# Substitutions in an antibody Fv against a bacterial XRE family regulator

An arginine projected from a helix in the middle of the binding site, with a phenylalanine, a tyrosine and another arginine nearby and acidic residues toward the edge. This patch belonged to a bacterial XRE family transcriptional regulator, the target of a designed antibody Fv.

Target sequence: MHLQSGETLRALMKQRGFSMARMGRYAGVSQSFIHRLCTGEKRSCKPRTAEHIAEALDVPVSLLFVLKESPTRGRNVHGSSTRKGSAA

Starting Fv: VH: QVQLQQPGAELVMPGASVKLSCKASGYTFTKFSMHWVKQRPGEGLEWIGEIFIRRVVSNDNQKFKGKATLTVDKSSSTAYMQLSSLTSEDSAVYYCARQDFLFPPVAGLDYWGQGTSVTVSS VL: DIQMTQSPSSLSASLGGKVTITCKASQDIDGNLAWYQHKPGKGPRLLIHYASRLAPGIPSRFSGSGSGRDYSFSISNLEPVDIATYYCLQLNDLGTFGAGTKLELK

In silico complex, binder last:
């Protein structure tokens, strides 16, 4: 999955008081990996990592990440991930 | 009303283990983390660790590696800390405290238990 | 391993006065610092979170400031109910309490 904006990720983390070290531990990646996502040096991660980051911030995955889809699936890359859960 | 309920006291034998409970109510247990804090008589507060409830992933102070184990039971909204190989150094009050990430966030430990006084008999 | 140096260890002040307590981190903690009041026989109480944000229900005579490594906490218009021990806690990476400051009333 591809991160849409490192600045948006960083802003949400600061708003929620979620440090890069804590996010790394929650998502099962290093603090450096989270730092590189926030700065834009890294723009991709595994789908499970994207899910855990979005879960920690209590936002839909589609707010932060887009799926890089193969041409065989068609062009609606965002349509299957828009409604994550019913819990508010 | 948010509550974190802890037993008031535990008397335990040296070398044994004890499992301390922290029963949460009044909020969605899995949307928070739980922290554990130690205070020996006449001493300050000491951070033991944190468990992310939804992921069941803990972050522990290296000092307590092998001493404290953090677990949760989501079905009963209860966090646990097991202390092993007890010595007199483990005699203390142990607090649980939650951390809130919800909007608008309170980025600290906003609700605390009243503490469990653990006494390791000599 | 972030160290927190809290000063002073104790202080004595008059009713209606003002006190200031400081915490210095061994590295930049990006404002991830909170202040707690602790009275014997009770659980600690959150006063200030994220360096300067007043916790819900806490009087405005409590305040906090700071950034980077250096943080301050103040109580103005001291009341008898403010007799307690005060702690800072960093949660930037794991957690570390300051050593505490015992406040007594003259």
């Amino acid at each position: 999955m591809h991160l849409q904006s490192g600045e948006t990720l960083r802003a949400l983390m600061k708003q929620r008081g979620f440090s890069m070290a804590r996010m790394g531990r929650y998502a099962g990646v290093s603090q450096s990996f989270i730092h590189r996502l926030c700065t834009g040096e890294k723009r991709s991660c595994k789908p499970r990592t994207a899910e855990h980051i979005a879960e920690a911030l209590d936002v839909p995955v589609s707010l932060l990440f887009v799926l890089k889809e193969s041409p065989t699936r068609g062009r609606n890359v965002h349509g299957s991930s828009t409604r994550k859960g019913s819990a508010a | 009303q948010v509550q974190l309920q802890q037993p008031g006291a535990e008397l335990v034998m040296p070398g044994a283990s004890v499992k301390l409970s922290c029963k949460a109510s009044g909020y969605t247990f899995t949307k928070f983390s739980m922290h554990w804090v130690k205070q020996r008589p006449g001493e300050g507060l000491e951070w033991i660790g944190e468990i992310f409830i939804r992921r069941v992933v803990s972050n522990d102070n290296q000092k307590f590696k092998g001493k404290a184990t953090l677990t949760v039971d989501k079905s009963s909204s209860t966090a646990y800390m097991q202390l092993s190989s007890l010595t007199s150094e483990d005699s203390a009050v142990y607090y649980c405290a939650r951390q809130d990430f919800l909007f608008p966030p309170v980025a600290g430990l906003d609700y605390w238990g009243q503490g469990t006084s653990v006494t390791v008999s000599s | 391993d972030i160290q927190m140096t809290q000063s002073p260890s104790s202080l004595s002040a008059s009713l209606g006065g003002k006190v200031t307590i400081t915490c210095k981190a061994s590295q930049d903690i990006d404002g991830n610092l909170a202040w707690y009041q602790h009275k014997p026989g009770k659980g600690p109480r959150l006063l200030i979170h994220y360096a300067s944000r007043l916790a819900p229900g806490i009087p405005s005579r409590f305040s906090g400031s700071g950034s980077g490594r250096d943080y301050s906490f103040s109580i103005s218009n001291l009341e008898p109910v403010d007799i307690a021990t005060y702690y800072c806690l960093q949660l930037n990476d794991l957690g570390t309490f300051g050593a505490g400051t015992k406040l007594e009333l003259k």

Every structure and every effect on binding was computed, not measured. Binder residues are marked HC (heavy chain) or LC (light chain), and unmarked residues belong to the target. Numbering runs sequentially along each chain rather than following an antibody scheme. The starting Fv served as the first working design.

## HC F101→Y / LC N92→Q

The candidate carrying HC F101→Y / LC N92→Q ranked worse than the start. In CDR-H3, HC F101 had rested against F18 and R22 while its backbone hydrogen-bonded to R16. The tyrosine lay against F18 and Y26 instead, and HC F52 lost touch with R25. LC Q92 preserved the backbone hydrogen bond to S19. An added hydroxyl may have suited the aromatic patch poorly, but either substitution could have been responsible, and neither was kept.

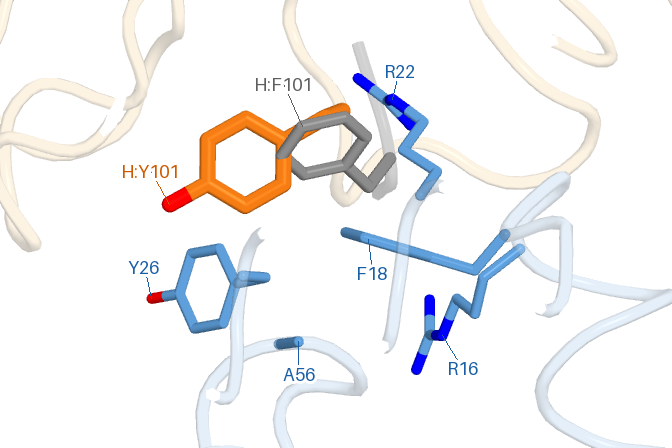
HC F101→Y is shown with the old side chain in gray, the new one in orange, and target R16, F18, R22, Y26 and A56 in blue. These views use one predicted model apiece and draw its polar contacts as dashes; only those that persist from model to model count as bonds in the text.

## HC R55→Y / HC N59→D

With HC R55→Y / HC N59→D, the modelled interaction got weaker, and the pair was dropped. HC R55, in CDR-H2, had lain against Y26 and H52, hydrogen-bonding to H52 and the Y26 backbone. Tyrosine kept the packing but bonded to E55 instead. HC D59 added a salt bridge to R25, yet HC F52 and LC L94 both lost contact with that arginine. The new polar links apparently did not repay these losses.

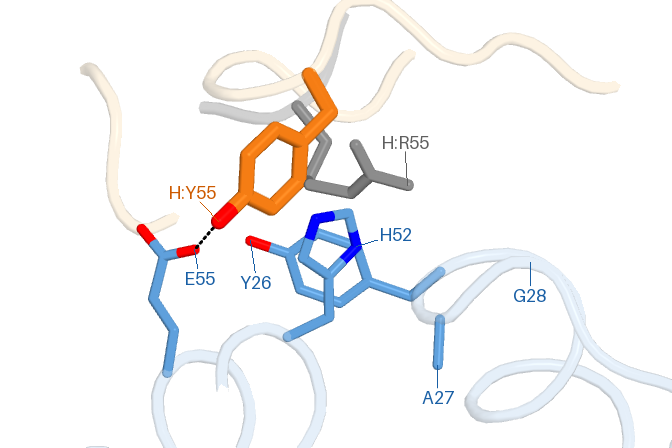
HC R55→Y appears beside target Y26, H52 and E55.

## LC L94→P

LC L94→P underperformed in silico and was discarded. The CDR-L3 leucine had leaned on R25, whereas proline made no lasting target contact. The backbone bond from LC N92 to S19 also disappeared, suggesting that proline's rigid ring reshaped the loop besides removing a nonpolar contact.

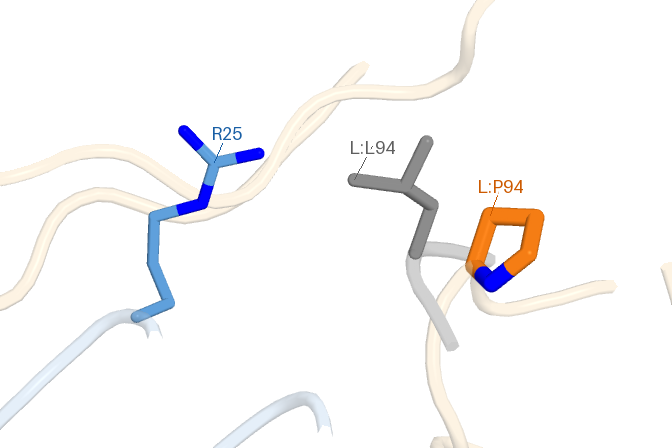
LC L94→P is drawn with target R25.

## HC F52→L / HC F101→M

HC F52→L / HC F101→M gave a poorer predicted binder, so the working design stood. The ring of HC F52 had spanned F18, R22, R25 and Y26, but leucine reached only Y26. HC M101 touched F18, R22 and Y26 without the backbone bond to R16, and HC V57 settled against R25. Losing a broad aromatic face, well suited to lying against arginines, was a plausible cost.

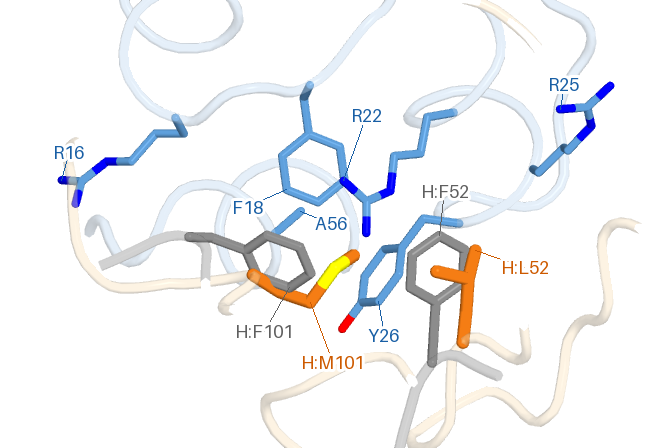
HC F52→L / HC F101→M is shown among target R16, F18, R22, R25 and Y26.

## HC E50→Y

HC E50→Y ranked about level with the working design and was not adopted. Glutamate had formed a salt bridge with R22, and tyrosine packed against that arginine instead. Elsewhere, HC K31 paired with D58 and HC N59 hydrogen-bonded to R25. Together these contacts may have offset the missing charge pair.

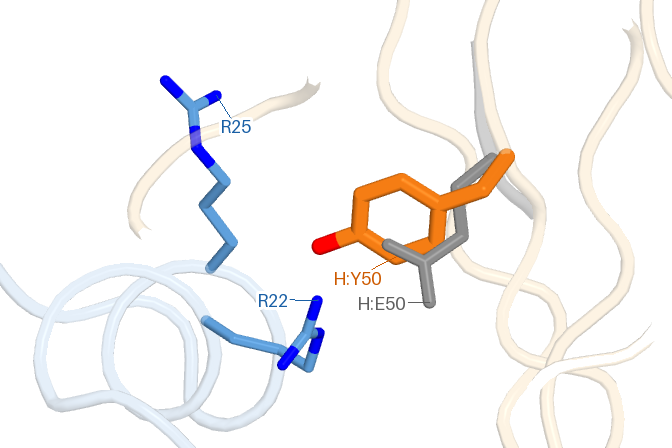
HC E50→Y appears with target R22 and R25.

## HC R55→Y / LC N92→Q

The combination HC R55→Y / LC N92→Q ranked far worse and was rejected. Originally, HC R55 had engaged Y26 and H52, and LC N92 had bonded to S19. The candidate could not be placed reliably on the target, so no new contacts could explain the drop. Both substitutions had appeared in earlier losing pairs, but neither had been tested alone.

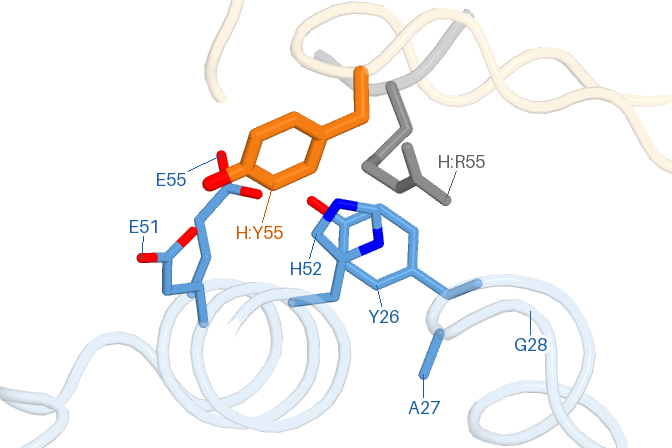
HC R55→Y is drawn near target Y26, E51, H52 and E55.

## HC R55→S / HC F101→M

HC R55→S / HC F101→M left predicted binding essentially unchanged and was not carried forward. Serine still touched Y26 but gave up the arginine's hydrogen bonds and its contact with H52. Methionine lay against F18 and Y26, leaving R16 and R22. HC L102 gained contact with D58, while HC F52 lost R25 and LC D30 lost its salt bridge to R10. Methionine's tolerance here hinted that HC F52→L had been the costlier half of the earlier pair.

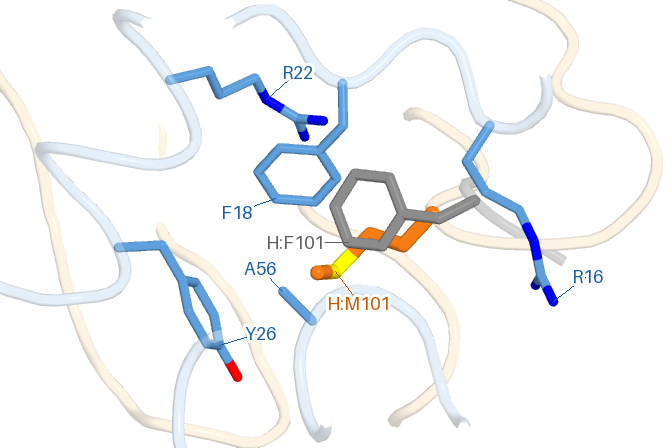
HC F101→M is shown with target R16, F18, R22 and Y26.

## HC D100→A / HC L102→F

HC D100→A / HC L102→F outperformed the start in silico and became the working design. The CDR-H3 aspartate had held no stable target contact, and the leucine had only grazed D58. Their replacements were also peripheral: alanine brushed R16, and phenylalanine brushed R16 and D58. HC K31 gained a salt bridge to D58 as LC D30 lost its own to K14. These contacts did not readily explain the gain, although removing a charge that had no target partner might have lowered the cost of shedding water.

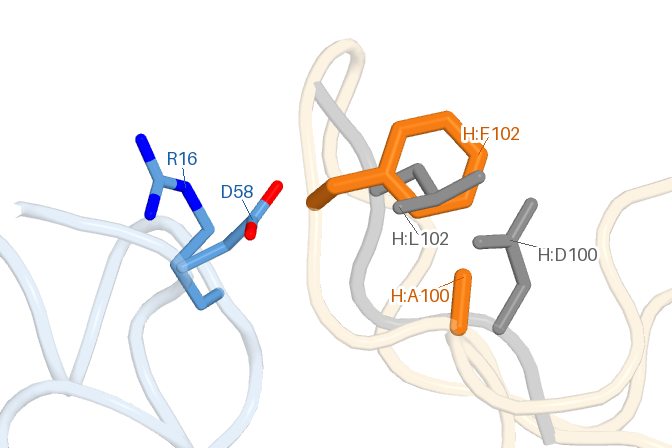
HC D100→A / HC L102→F appears beside target R16 and D58.

## LC D30→E / LC Y50→T

LC D30→E / LC Y50→T was expected neither to help nor to hurt, and the working design stayed. The longer acid lost the salt bridge to R10 and merely skimmed S19, while threonine gave up the tyrosine's packing against K14. HC R55 recovered a hydrogen bond to H52 that the working design lacked. The outlying contacts with R10 and K14 therefore seemed dispensable.

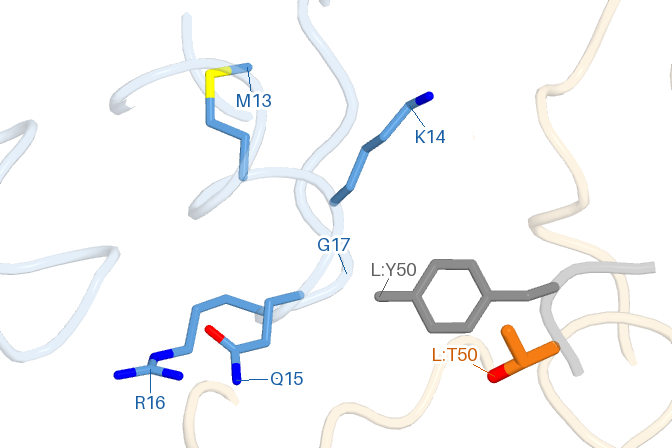
LC Y50→T is drawn with the target stretch from M13 to G17.

## HC K31→N / HC R55→M

The modelled interaction became much weaker with HC K31→N / HC R55→M, and both were dropped. Asparagine in CDR-H1 lost the salt bridge to D58 and found no replacement. Methionine still lay against Y26 and H52 but could not donate a hydrogen bond to the Y26 backbone. Removing both positive charges near E55 and D58 may have been the problem, though the earlier serine candidate showed that HC R55 was not always required.

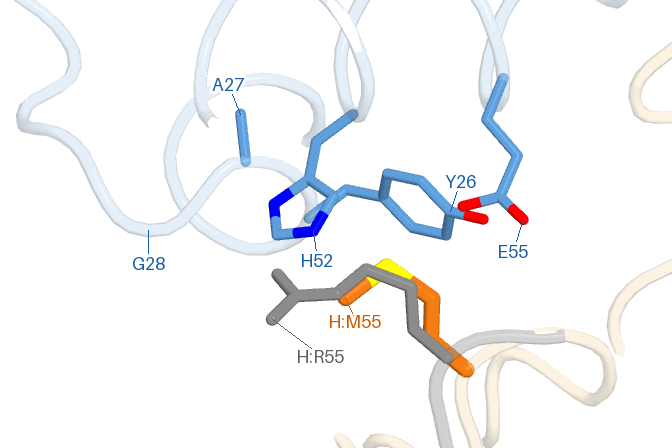
HC R55→M is shown near target Y26, H52 and E55.

## HC V57→L / LC N32→Y

HC V57→L / LC N32→Y produced a better predicted binder, and both substitutions were kept. In CDR-L1, the asparagine had scarcely reached S19. Tyrosine covered the target loop of G17, F18 and S19 and hydrogen-bonded to the F18 backbone. Glycine leaves the main chain exposed, which lets a flat ring approach closely. HC L57 stayed marginal, like the valine before it, just brushing R25 and Y26. HC R55 bonded to H52 again and HC F102 settled against R16, while LC D30 let go of R10. The contacts pointed toward the tyrosine, but its contribution was not isolated.

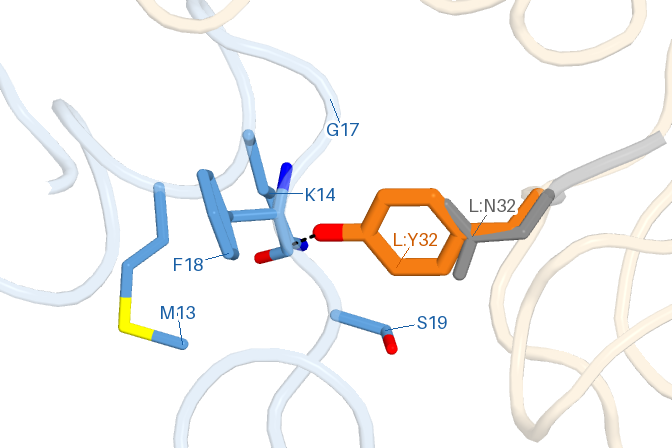
LC N32→Y appears with target G17, F18 and S19.

## HC E50→L / LC Y32→F

HC E50→L / LC Y32→F underperformed by a wide margin in silico and was set aside. The Fv adopted a different pose. Leucine, unable to form the salt bridge to R22, ended up grazing K14 and G17. Phenylalanine, lacking the hydroxyl, left the loop around F18 for R10, A11 and K14. The polar groups removed had probably helped to fix the binder's orientation, though their separate shares remained unknown.

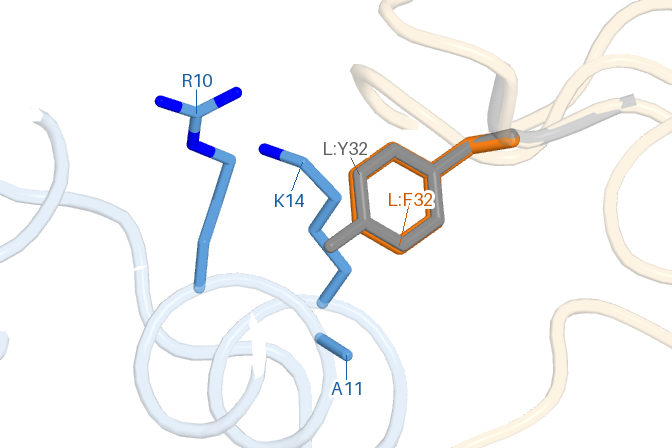
LC Y32→F is drawn with target R10, A11 and K14, with the old binder laid onto the new pose.

## HC F101→L

On its own, HC F101→L ranked better and entered the working design. By this stage the phenylalanine had been touching F18, Y26 and A56, and leucine retained F18 and Y26. Its neighbours gained packing: HC Q99 against R22, HC F102 against L57 and HC P105 against Q15. A smaller, branched hydrophobe seemed to let the rest of CDR-H3 sit closer to the target.

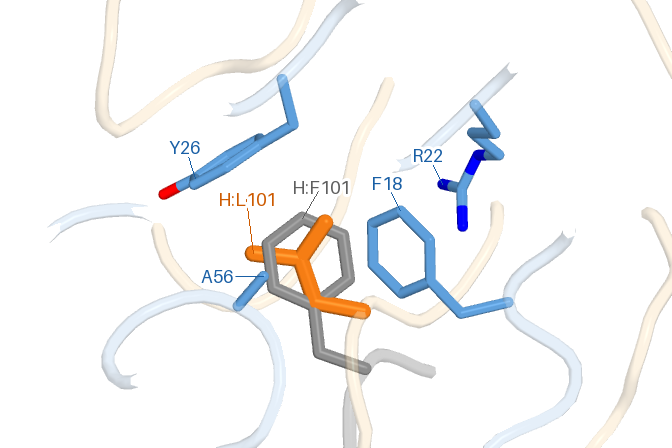
HC F101→L is shown among target F18, R22, Y26 and A56.

## HC A107→S / LC N92→S

HC A107→S / LC N92→S was expected to hurt binding greatly and was not kept. Alanine had fitted against G17, which the more polar serine hardly reached. LC S92 maintained the backbone bond to S19. The losses spread along CDR-H3, where HC Q99 no longer packed against R22, HC L101 against Y26, or HC F102 against R16. Either substitution might have unseated that loop.

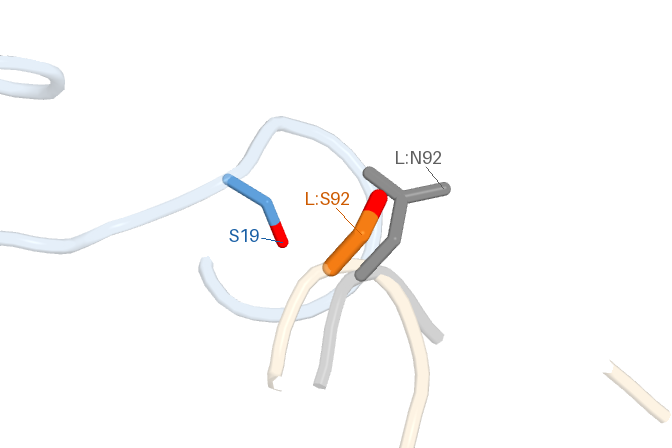
LC N92→S appears beside target S19.

## HC A100→L / LC N92→D

HC A100→L / LC N92→D made a much poorer predicted binder, leaving the working design in place. Alanine had lightly touched R22, whereas leucine held no persistent contact. LC D92 kept the backbone bond to S19, yet CDR-H3 again lost packing against R22, Y26 and R16. Extra bulk within the loop, or a new charge in CDR-L3, may have disturbed its fit.

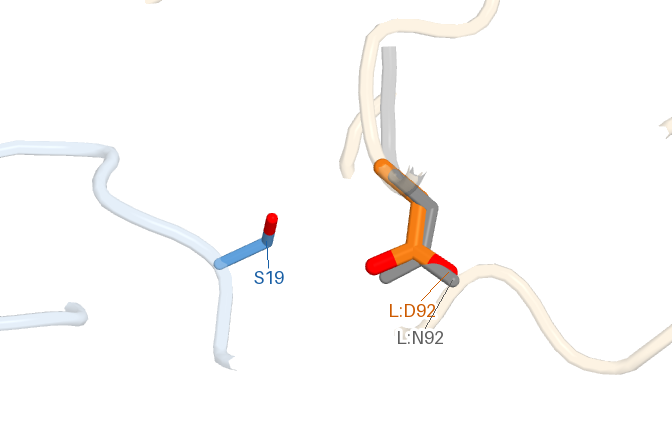
LC N92→D is drawn with target S19.

## HC V57→L / HC D100→A / HC F101→L / HC L102→F / LC N32→Y together

The best design overall carried these five substitutions. It ranked far better than the start, and its interface was predicted with confidence.

Final Fv: VH: QVQLQQPGAELVMPGASVKLSCKASGYTFTKFSMHWVKQRPGEGLEWIGEIFIRRVLSNDNQKFKGKATLTVDKSSSTAYMQLSSLTSEDSAVYYCARQALFFPPVAGLDYWGQGTSVTVSS VL: DIQMTQSPSSLSASLGGKVTITCKASQDIDGYLAWYQHKPGKGPRLLIHYASRLAPGIPSRFSGSGSGRDYSFSISNLEPVDIATYYCLQLNDLGTFGAGTKLELK

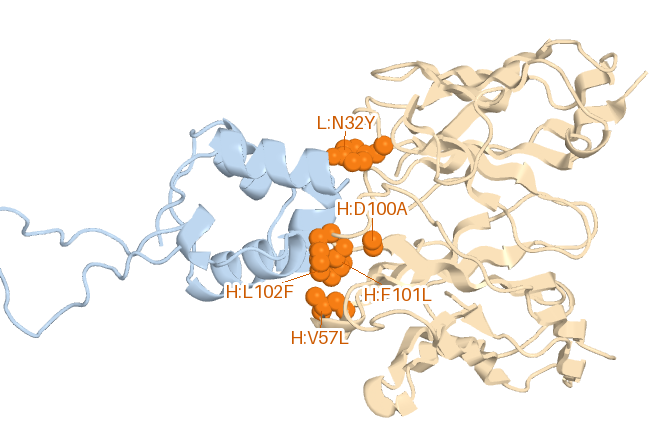
The whole final complex is shown with the target in pale blue, the binder in pale orange and the side chains that differ from the start as orange spheres.

## What the predictions favored

The predictions favored nonpolar packing over the target's aromatic residues, surrounded by polar partners. A compact leucine at HC 101 met F18 and Y26, while the broad ring of HC F52 covered R22, R25 and Y26. R22 also took a salt bridge from HC E50, where tyrosine was tolerated, and hydrogen bonds from HC S33 and HC Q99. R25 lay against the acidic LC D93 and the nonpolar LC L94.

The loop from G17 to S19 was best served by tyrosine at LC 32, a small alanine at HC 107 and asparagine at LC 92. Alanine at HC 100 and phenylalanine at HC 102 were favored as a pair, with the ring eventually reaching R16, L57 and D58. On the acidic flank, HC R54 paired with E55, and HC R55 hydrogen-bonded to Y26 and H52.

Proline at LC 94 was the clearest single thing to avoid. Paired substitutions also argued against shrinking HC F52, stripping the polar groups from HC 50 and LC 32 together, or neutralizing both HC K31 and HC R55. Every candidate that replaced LC N92 ranked worse, even when its backbone bond survived, although the accompanying substitutions (tyrosine at HC 55 or HC 101, serine at HC 107, leucine at HC 100) remained suspect too.